# A Helical Minibinder on a PLAT/LH2 Domain

The target is a PLAT/LH2 domain-containing protein.

Target sequence: MKNISKLLSLALVLSLLFSCKKDSETTPSKSGKTAKFTITANGVNSTDDYVSFVIVGGDTKGTKTIWKVNGVTRNNEAAISLGKDDFTGSTKTYVIETVLPVDVISASAQCINFNASYQISYKAEIDGKVVTNDDGVTVDVNKDYTHQFDY

Starting binder, the first reference: MSLKELVKEIFEEIFKEGKEALKKGEPGKKIFFFYEDGKAYAIIVEFNPDKGITFEIIEVDDDNFEEILERL

In silico complex, binder last:
Amino acid sequence: MKNISKLLSLALVLSLLFSCKKDSETTPSKSGKTAKFTITANGVNSTDDYVSFVIVGGDTKGTKTIWKVNGVTRNNEAAISLGKDDFTGSTKTYVIETVLPVDVISASAQCINFNASYQISYKAEIDGKVVTNDDGVTVDVNKDYTHQFDY
Amino acid sequence: MSLKELVKEIFEEIFKEGKEALKKGEPGKKIFFFYEDGKAYAIIVEFNPDKGITFEIIEVDDDNFEEILERL
């Protein structure tokens, strides 16, 4: 319902006045985490395939350059978003790695099929250890791949 | 609220509305604001059939605040 979207926008403006304020502490907890995500999607082709992976990283210092994707640093992109267009060309696998230790490592996957099926794989390594490894998941009209990951 | 907590709440919200919006053919956009280390930020979330859910974090200042709201 369109009125819900406007209500959420109003709440977001008000939350600017009450947003999270920081880390006033000076404790040097530089024991942040590193991450490596390997995301593959095959068979993504048409108007009815919906693919979404979002990878968000952050430290306590406002660093905005967090990730490299397939070996290339993404400047000023603390969030990496992958969608259908990222998997319909020749590249089917994205390796997304931290370029520095971070405190926030979060991911969302929302993969839906309204017609023809496709397959995805999602692997997360935190500090060199595999913590999620969903390999060869078929997404079809009766089976979404929908997950919120917090590392 | 910390960035981690805000991102978690945003993901919960977009899972509910994004899937339903896509089933209805209604792409949408949301903007979230937060402060961290004395700076204001906006998170712009868009539901796009070709790009998926896009998530953009922008530093907000007096020069760009109205521009950011107009993207809604």

Every structure and binding effect described here is a computational inference, not an observation.

## Helix 1 and the D144 loop

Trial 1 combines K19F/L22V/D50E. In the binder's helix 1, K19 packs against target I112 and forms a salt bridge with D144, while L22 packs on Y50. In a binder loop, D50 pairs with target K84 through a salt bridge and backbone hydrogen bonding, close to the like-charged D85. The triple variant's affinity for the target is estimated to be lower than that of the reference. The model settles on no reliable placement, so the new contacts cannot be read. Losing the positive charge opposite D144 may be part of the cost. K19, L22 and D50 stay.

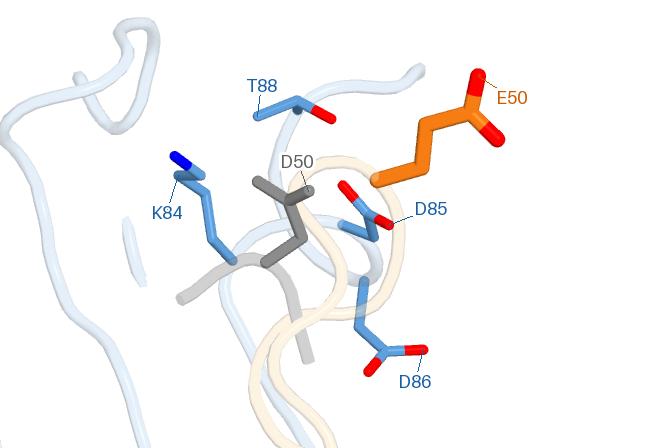
Close-up of D50E laid onto the earlier pose, with the old side chain gray, the new one orange, and target residues K84, D85, D86 and T88 blue. Throughout, dashed lines are the polar contacts of just the one model drawn; the description keeps to bonds found in a majority of the models.

Trial 2 combines I14N/K19T, both in helix 1. I14 only grazes target Q110; K19 has the I112 and D144 contacts already described. With both mutations installed, the binder is predicted to prove inferior. Again the modelled pose is too uncertain to show what N14 and T19 touch. Threonine, like phenylalanine, cannot supply a positive charge to D144, which may matter here too. The reference is unchanged.

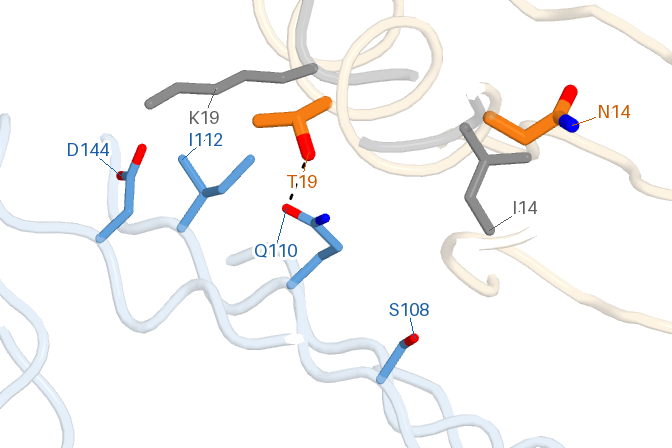
Close-up of K19T and I14N, with target residues S108, Q110, I112 and D144.

Trial 3 combines F15L/L22V/I53T. F15, in helix 1, spreads over target S108, Q110, T146, H147 and Q148, and L22 packs on Y50. I53, in the binder's strand 3, packs on S52 and V54 while its backbone hydrogen-bonds to Y50 and S52. Swapped into the reference, this set is predicted to boost binding. The pose shifts: L15 packs on Q110 and T146 with a backbone hydrogen bond to Q110, V22 reaches Y50 and F114, and T53 hydrogen-bonds to Y50, keeping its backbone bond to S52. K19 loses its I112 packing, Y35 its backbone bond to S19, and D50 its backbone pairing with K84. Threonine's hydroxyl, which isoleucine lacks, may help at Y50, but the three effects cannot be separated. All three mutations are carried forward.

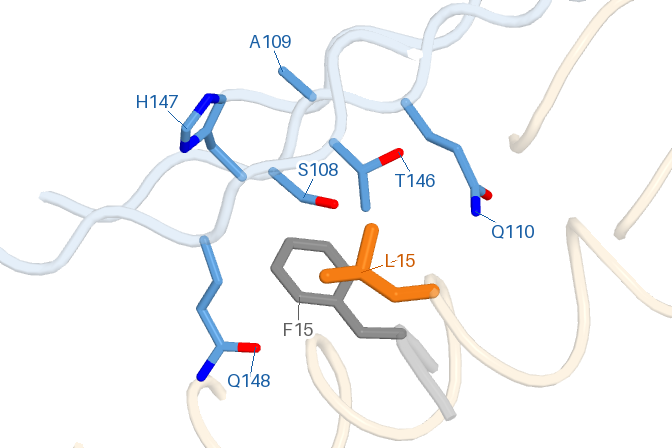
Close-up of F15L, with target residues S108, A109, Q110, T146, H147 and Q148.

## The helix face and the strand 3 edge

Trial 4 combines F11V/E36L. F11, in helix 1, lies across target V54, V56, S106, A107, S108 and Q148; E36, in the binder's strand 1, packs on T60. Binding is evaluated computationally for the pair, which is predicted to hurt it severely. No dependable pose emerges. Valine is much smaller than phenylalanine and may leave this broad surface poorly covered, though E36L could contribute. F11 and E36 remain.

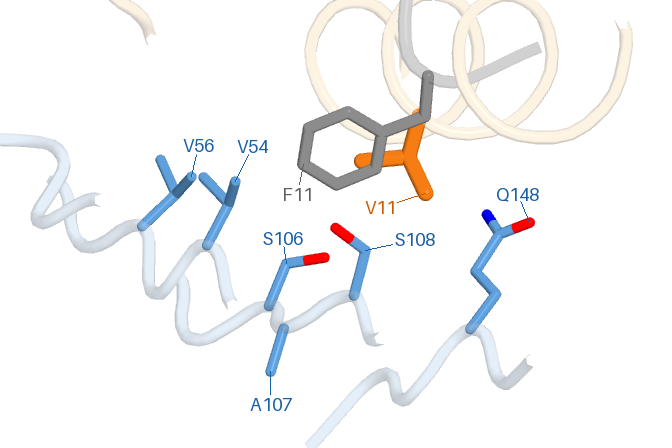
Close-up of F11V, with target residues V54, V56, S106, A107, S108 and Q148.

Trial 5 combines L3N/T53I. L3, near the start of helix 1, packs on target V104. T53 hydrogen-bonds to Y50, and its backbone bonds to S52. Upon L3N/T53I, the complex with the target is predicted to form far less readily. The model offers no trustworthy view of the new contacts. Isoleucine cannot make threonine's side-chain hydrogen bond, a plausible part of the loss alongside the polar N3. L3 and T53 are kept.

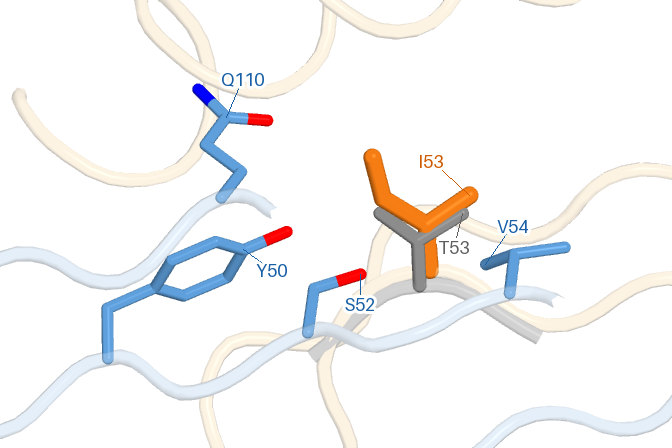
Close-up of T53I, with target residues Y50, S52, V54 and Q110.

Trial 6 combines M1L/L3D at the binder's N-terminal end. M1 has no lasting contact with the target, and L3 packs on V104. In this model, M1L/L3D appears to leave the binder no better or worse at binding the target. In a shifted pose, L1 lightly meets V56, G58, D59 and V104, while D3 merely skims V104. S2 now packs on T60, but K4 loses a salt bridge with D150 and V7 its packing on V56. The gains may offset the losses, though the contacts do not settle it. The reference stands.

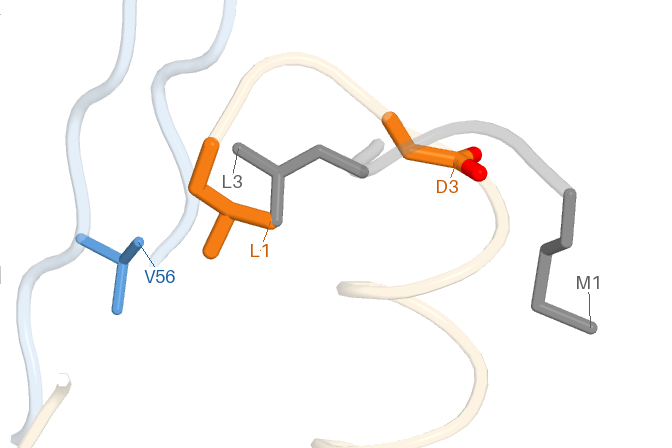
Close-up of M1L and L3D, the old binder laid onto the new pose, with target residue V56.

Trial 7 combines K8I/F55Y. K8, in helix 1, uses its backbone to hydrogen-bond with target Q148. F55, in strand 3, packs on V54, V56 and A79, with a backbone bond to S81. The variant's affinity for the target is estimated to be far lower than that of the reference. Its pose is unresolved. Tyrosine keeps the aromatic ring but adds a polar hydroxyl, which may sit badly among these apolar side chains; K8I may also contribute. Neither mutation is retained.

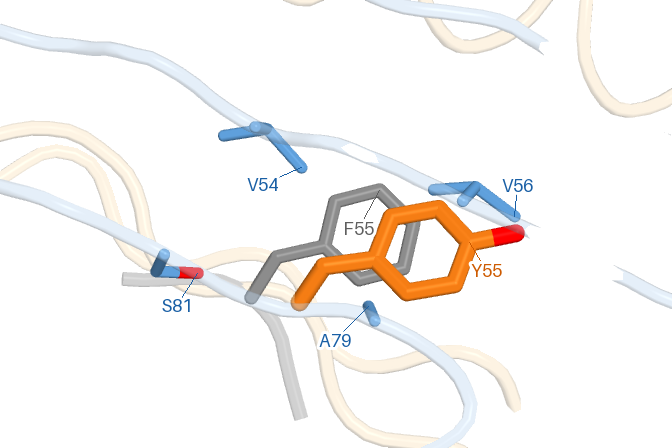
Close-up of F55Y, with target residues V54, V56, A79 and S81.

## Position 11 and its surroundings

Trial 8 combines F11M/G18P/K51D. F11 covers the six target residues listed in trial 4. G18, in helix 1, lightly touches Y50 and Q110; K51, in strand 3, lightly touches V51, G83, K84 and D85. With these mutations installed, the binder is predicted to prove inferior. The pose moves, M11 keeps V54, V56, A107 and S108 but loses S106 and Q148, P18 has no steady contact, and K4 loses its salt bridge with D150. D51 now lies near the like-charged D85, a possible source of repulsion. The reference keeps F11, G18 and K51.

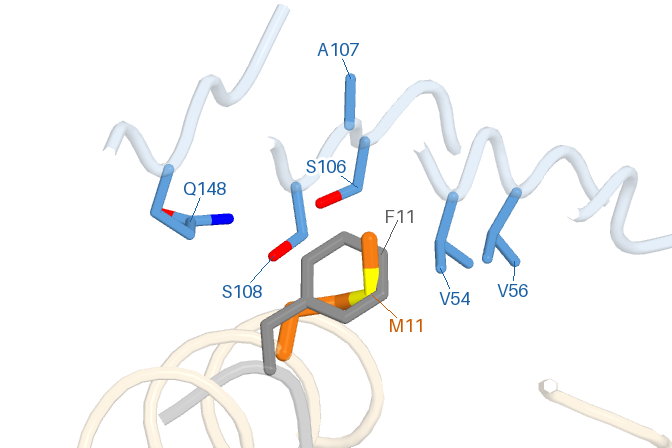
Close-up of F11M, with target residues V54, V56, S106, A107, S108 and Q148.

Trial 9 combines E36R/K51R/F55T. E36 packs on target T60, K51 makes its light contacts around K84, and F55 packs on V54, V56 and A79 with its backbone bonded to S81. Swapped into the reference, the set is predicted to impair binding badly. No firm pose is available to explain how. Threonine is small and polar where phenylalanine offers a large apolar ring, a likely handicap, but the other two mutations are not excluded. All three are dropped.

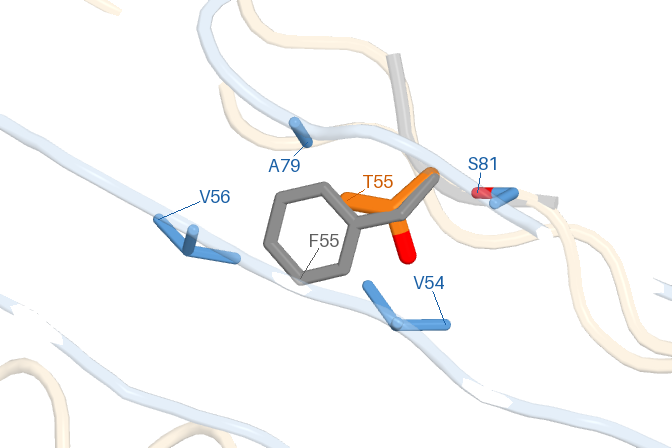
Close-up of F55T, with target residues V54, V56, A79 and S81.

Trial 10 combines F11N/L15F, the second restoring the starting residue. F11 covers its six-residue surface; L15 packs on target Q110 and T146 and bonds to Q110 through its backbone. Binding is evaluated computationally for the pair, which is predicted to hurt it greatly. The new arrangement cannot be modelled with confidence. Polar asparagine is probably a poor match for V54, V56 and A107, although L15F changes at the same time. F11 and L15 stay.

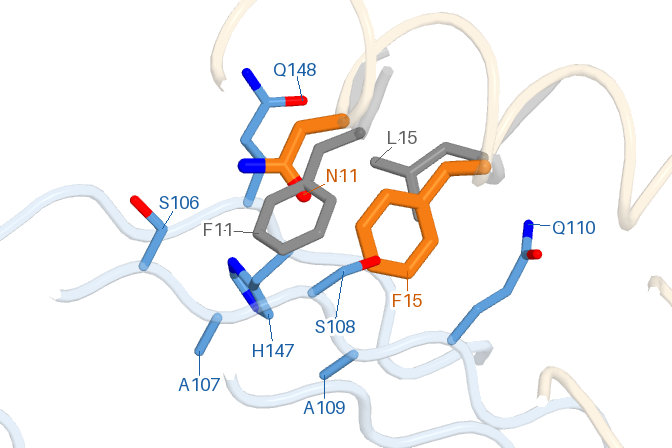
Close-up of F11N and L15F laid onto the earlier pose, with target residues S106, A107, S108, A109, Q110, H147 and Q148.

## The D144 salt bridge and position 18

Trial 11 combines K19R/G28N. K19 forms a salt bridge with target D144; G28, in the binder's strand 1, has no steady target contact. Upon K19R/G28N, the complex with the target is predicted to form more readily. R19 keeps the salt bridge, and N28 still makes no steady contact. Arginine preserves the positive charge that D144 favors, but the listed contacts do not explain the gain. R19 and N28 both enter the reference.

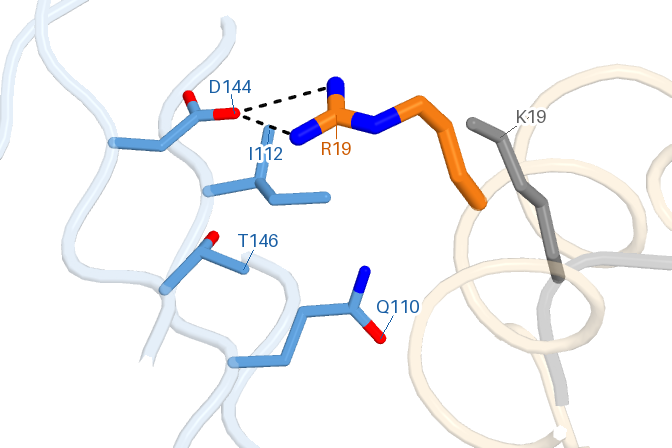
Close-up of K19R, with target residues Q110, I112, D144 and T146.

Trial 12 combines F11M/G18E. F11 covers its usual six target residues, and G18 only grazes Y50 and Q110. In this model, F11M/G18E appears to leave the binder no better or worse at binding the target. M11 retains all six contacts, while E18 packs on Y50 and hydrogen-bonds to S52 and Q110. As the pose shifts, V7 trades V56 for V104, K8 packs on D150 and E12 on Q148, but K4 loses its D150 salt bridge and T53 its bond to Y50. Gains and losses may roughly cancel. Neither mutation is adopted.

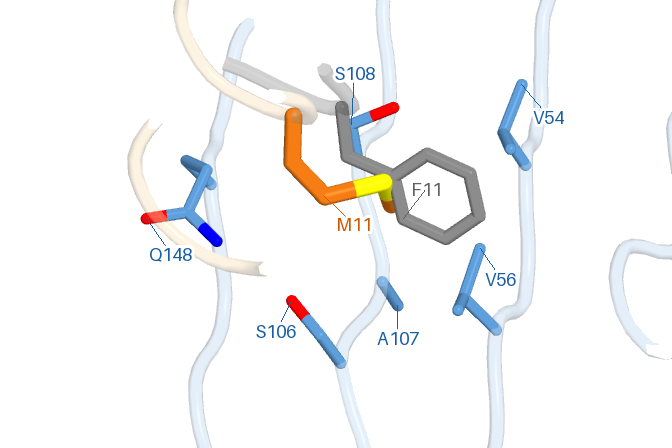
Close-up of F11M, the old binder laid onto the new pose, with target residues V54, V56, S106, A107, S108 and Q148.

## Helix 1 from position 3 to position 15

Trial 13 combines L3G/K8V/Y41F. L3 packs on target V104, K8 lightly touches Q148, and Y41, in the binder's strand 2, lightly touches G62. The variant's affinity for the target is estimated to be far lower than that of the reference. The model cannot place it reliably. Glycine has no side chain to pack on V104, which may contribute, but the trial cannot apportion the loss. The reference is unaltered.

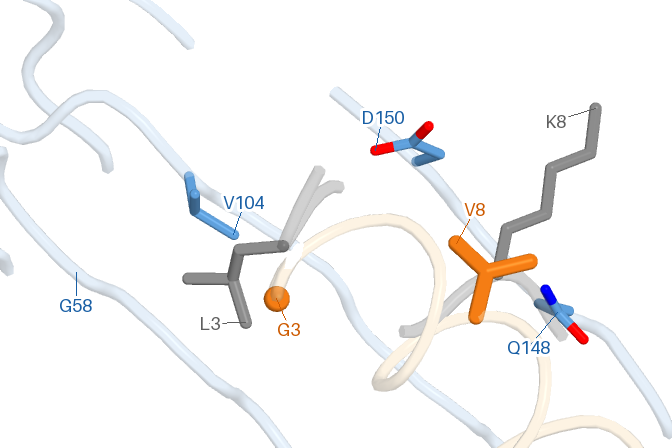
Close-up of K8V and L3G, with target residues G58, V104, Q148 and D150.

Trial 14 combines F11E/Y35G. F11 packs across its six target residues; Y35, in strand 1, has no steady contact. With F11E/Y35G installed, the binder is predicted to prove greatly inferior. E11 now only brushes T146, and V7 leaves V56. The shifted pose does gain a D50 salt bridge with K84 and a T53 backbone bond to Y50. A charged glutamate probably suits the apolar part of this surface poorly. F11 and Y35 remain.

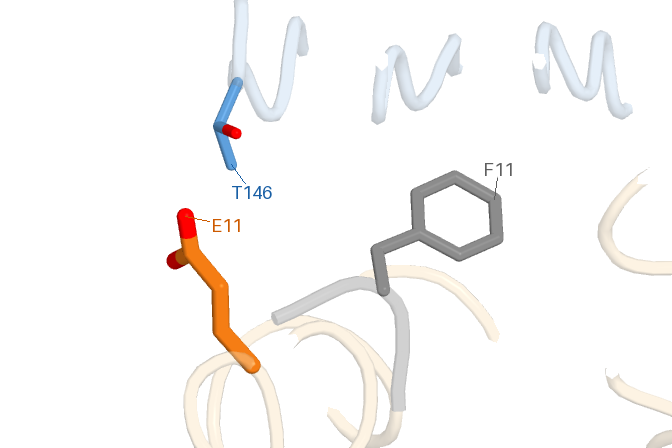
Close-up of F11E, the old binder laid onto the new pose, with target residue T146.

Trial 15 combines V7F/F11G/L15E. V7 packs on target V56, F11 on its six residues, and L15 on Q110, T146 and Q148, with a backbone bond to Q110. Swapped into the reference, the set is predicted to impair binding severely. F7 still packs on V56, but G11 only skims S108, Q110 and Q148. The pose shifts, bringing I14 onto Q110, R19 onto I112 and V22 onto D48, while K4 loses D150, T53 loses V54 and T54 loses S81. E15 lies near the like-charged D144, which may be unfavorable. None of the three is kept.

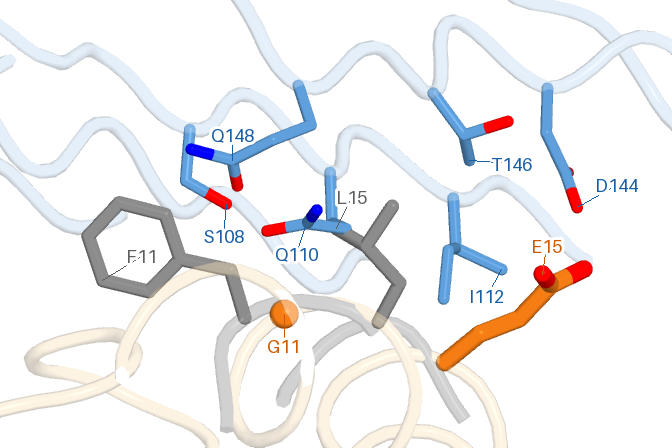
Close-up of F11G and L15E, the old binder laid onto the new pose, with target residues S108, Q110, I112, D144, T146 and Q148.

Trial 16 combines F11I/D37S. F11 again starts with six target contacts; D37, in a binder loop, lightly touches T60 and K61. Binding is evaluated computationally for the pair, which is predicted to hurt it greatly. I11 keeps S106, A107, S108 and Q148 but loses V54 and V56. S37 has no steady contact, and K8 gains a backbone bond to Q148. Removing D37's negative charge near K61 may contribute, but the contacts do not fully explain so large a drop. F11 and D37 stay.

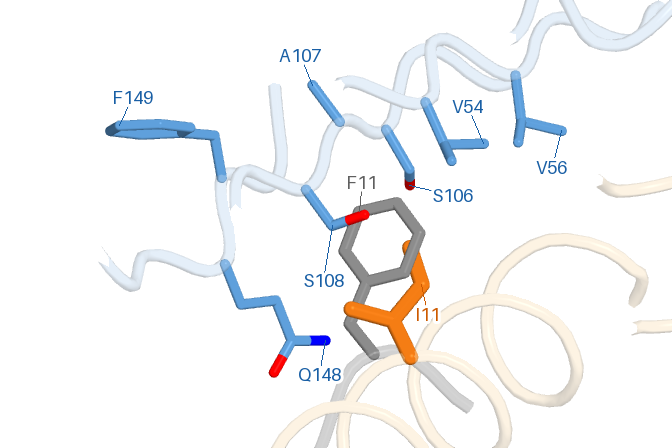
Close-up of F11I, with target residues V54, V56, S106, A107, S108, Q148 and F149.

Trial 17 combines V7F/F11M. V7 packs on target V56, and F11 covers its six residues. Upon V7F/F11M, the complex with the target is predicted to form more readily. F7 packs on both V56 and V104, while M11 holds S106, A107, S108 and Q148. L3 also reaches G58, K4 packs on V104, and K8 gains a backbone bond to Q148; K4 loses its D150 salt bridge. The larger apolar F7 may compensate for M11 leaving V54 and V56, though the pair is not separated. Both mutations are carried forward.

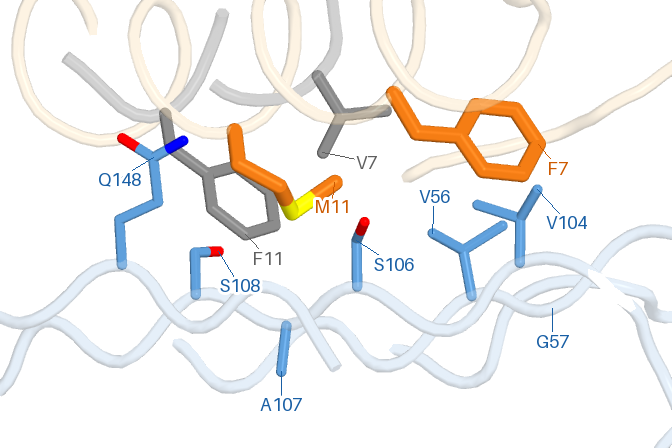
Close-up of F11M and V7F, with target residues V56, G57, V104, S106, A107, S108 and Q148.

## The assembled interface

The best design overall is the one from trial 17, predicted to bind far better than the start. It carries V7F/F11M/F15L/K19R/L22V/G28N/I53T.

Final binder sequence: MSLKELFKEIMEEILKEGREAVKKGEPNKKIFFFYEDGKAYAIIVEFNPDKGTTFEIIEVDDDNFEEILERL

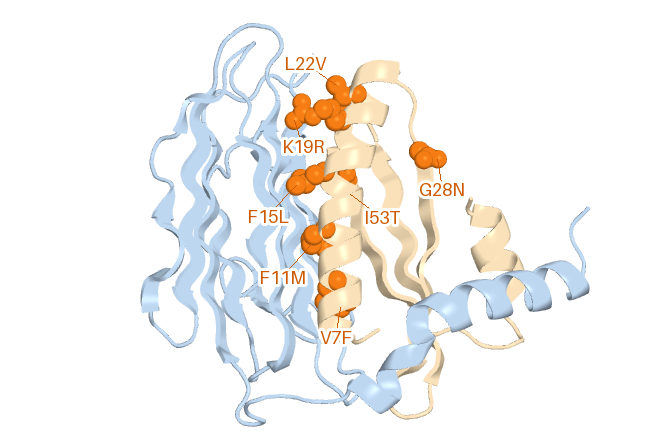
The whole final complex, target pale blue and binder pale orange, with the side chains that differ from the start shown as orange spheres.

## What this target wants from a binder

The predictions favor a helix with an apolar face. Positions 7 and 11 work together: phenylalanine at 7 covers V56 and V104, and methionine at 11 covers S106 to S108 and Q148. Neither is a guarantee, since F7 also appears in a failing set and M11 has mixed results with other partners. At 11, valine, isoleucine, asparagine, glutamate and glycine all sit in sets predicted to be far worse. Leucine suits position 15, by Q110 and T146; glutamate there risks repulsion from D144.

Position 19 favors a positive charge facing D144: lysine serves and arginine is retained, while phenylalanine and threonine appear only in weaker sets. On strand 3, threonine at 53 can bond to Y50, and phenylalanine at 55 packs on V54, V56 and A79; tyrosine and threonine at 55 both accompany large predicted losses.

Leucine at 3 is a sensible apolar choice beside V104, but the evidence is less firm, because aspartate there, paired with M1L, is predicted to be neutral. Negative charge near D85 or D144 is best avoided. Most mutations are tested in company, so these are preferences to carry into a new design, not isolated effects.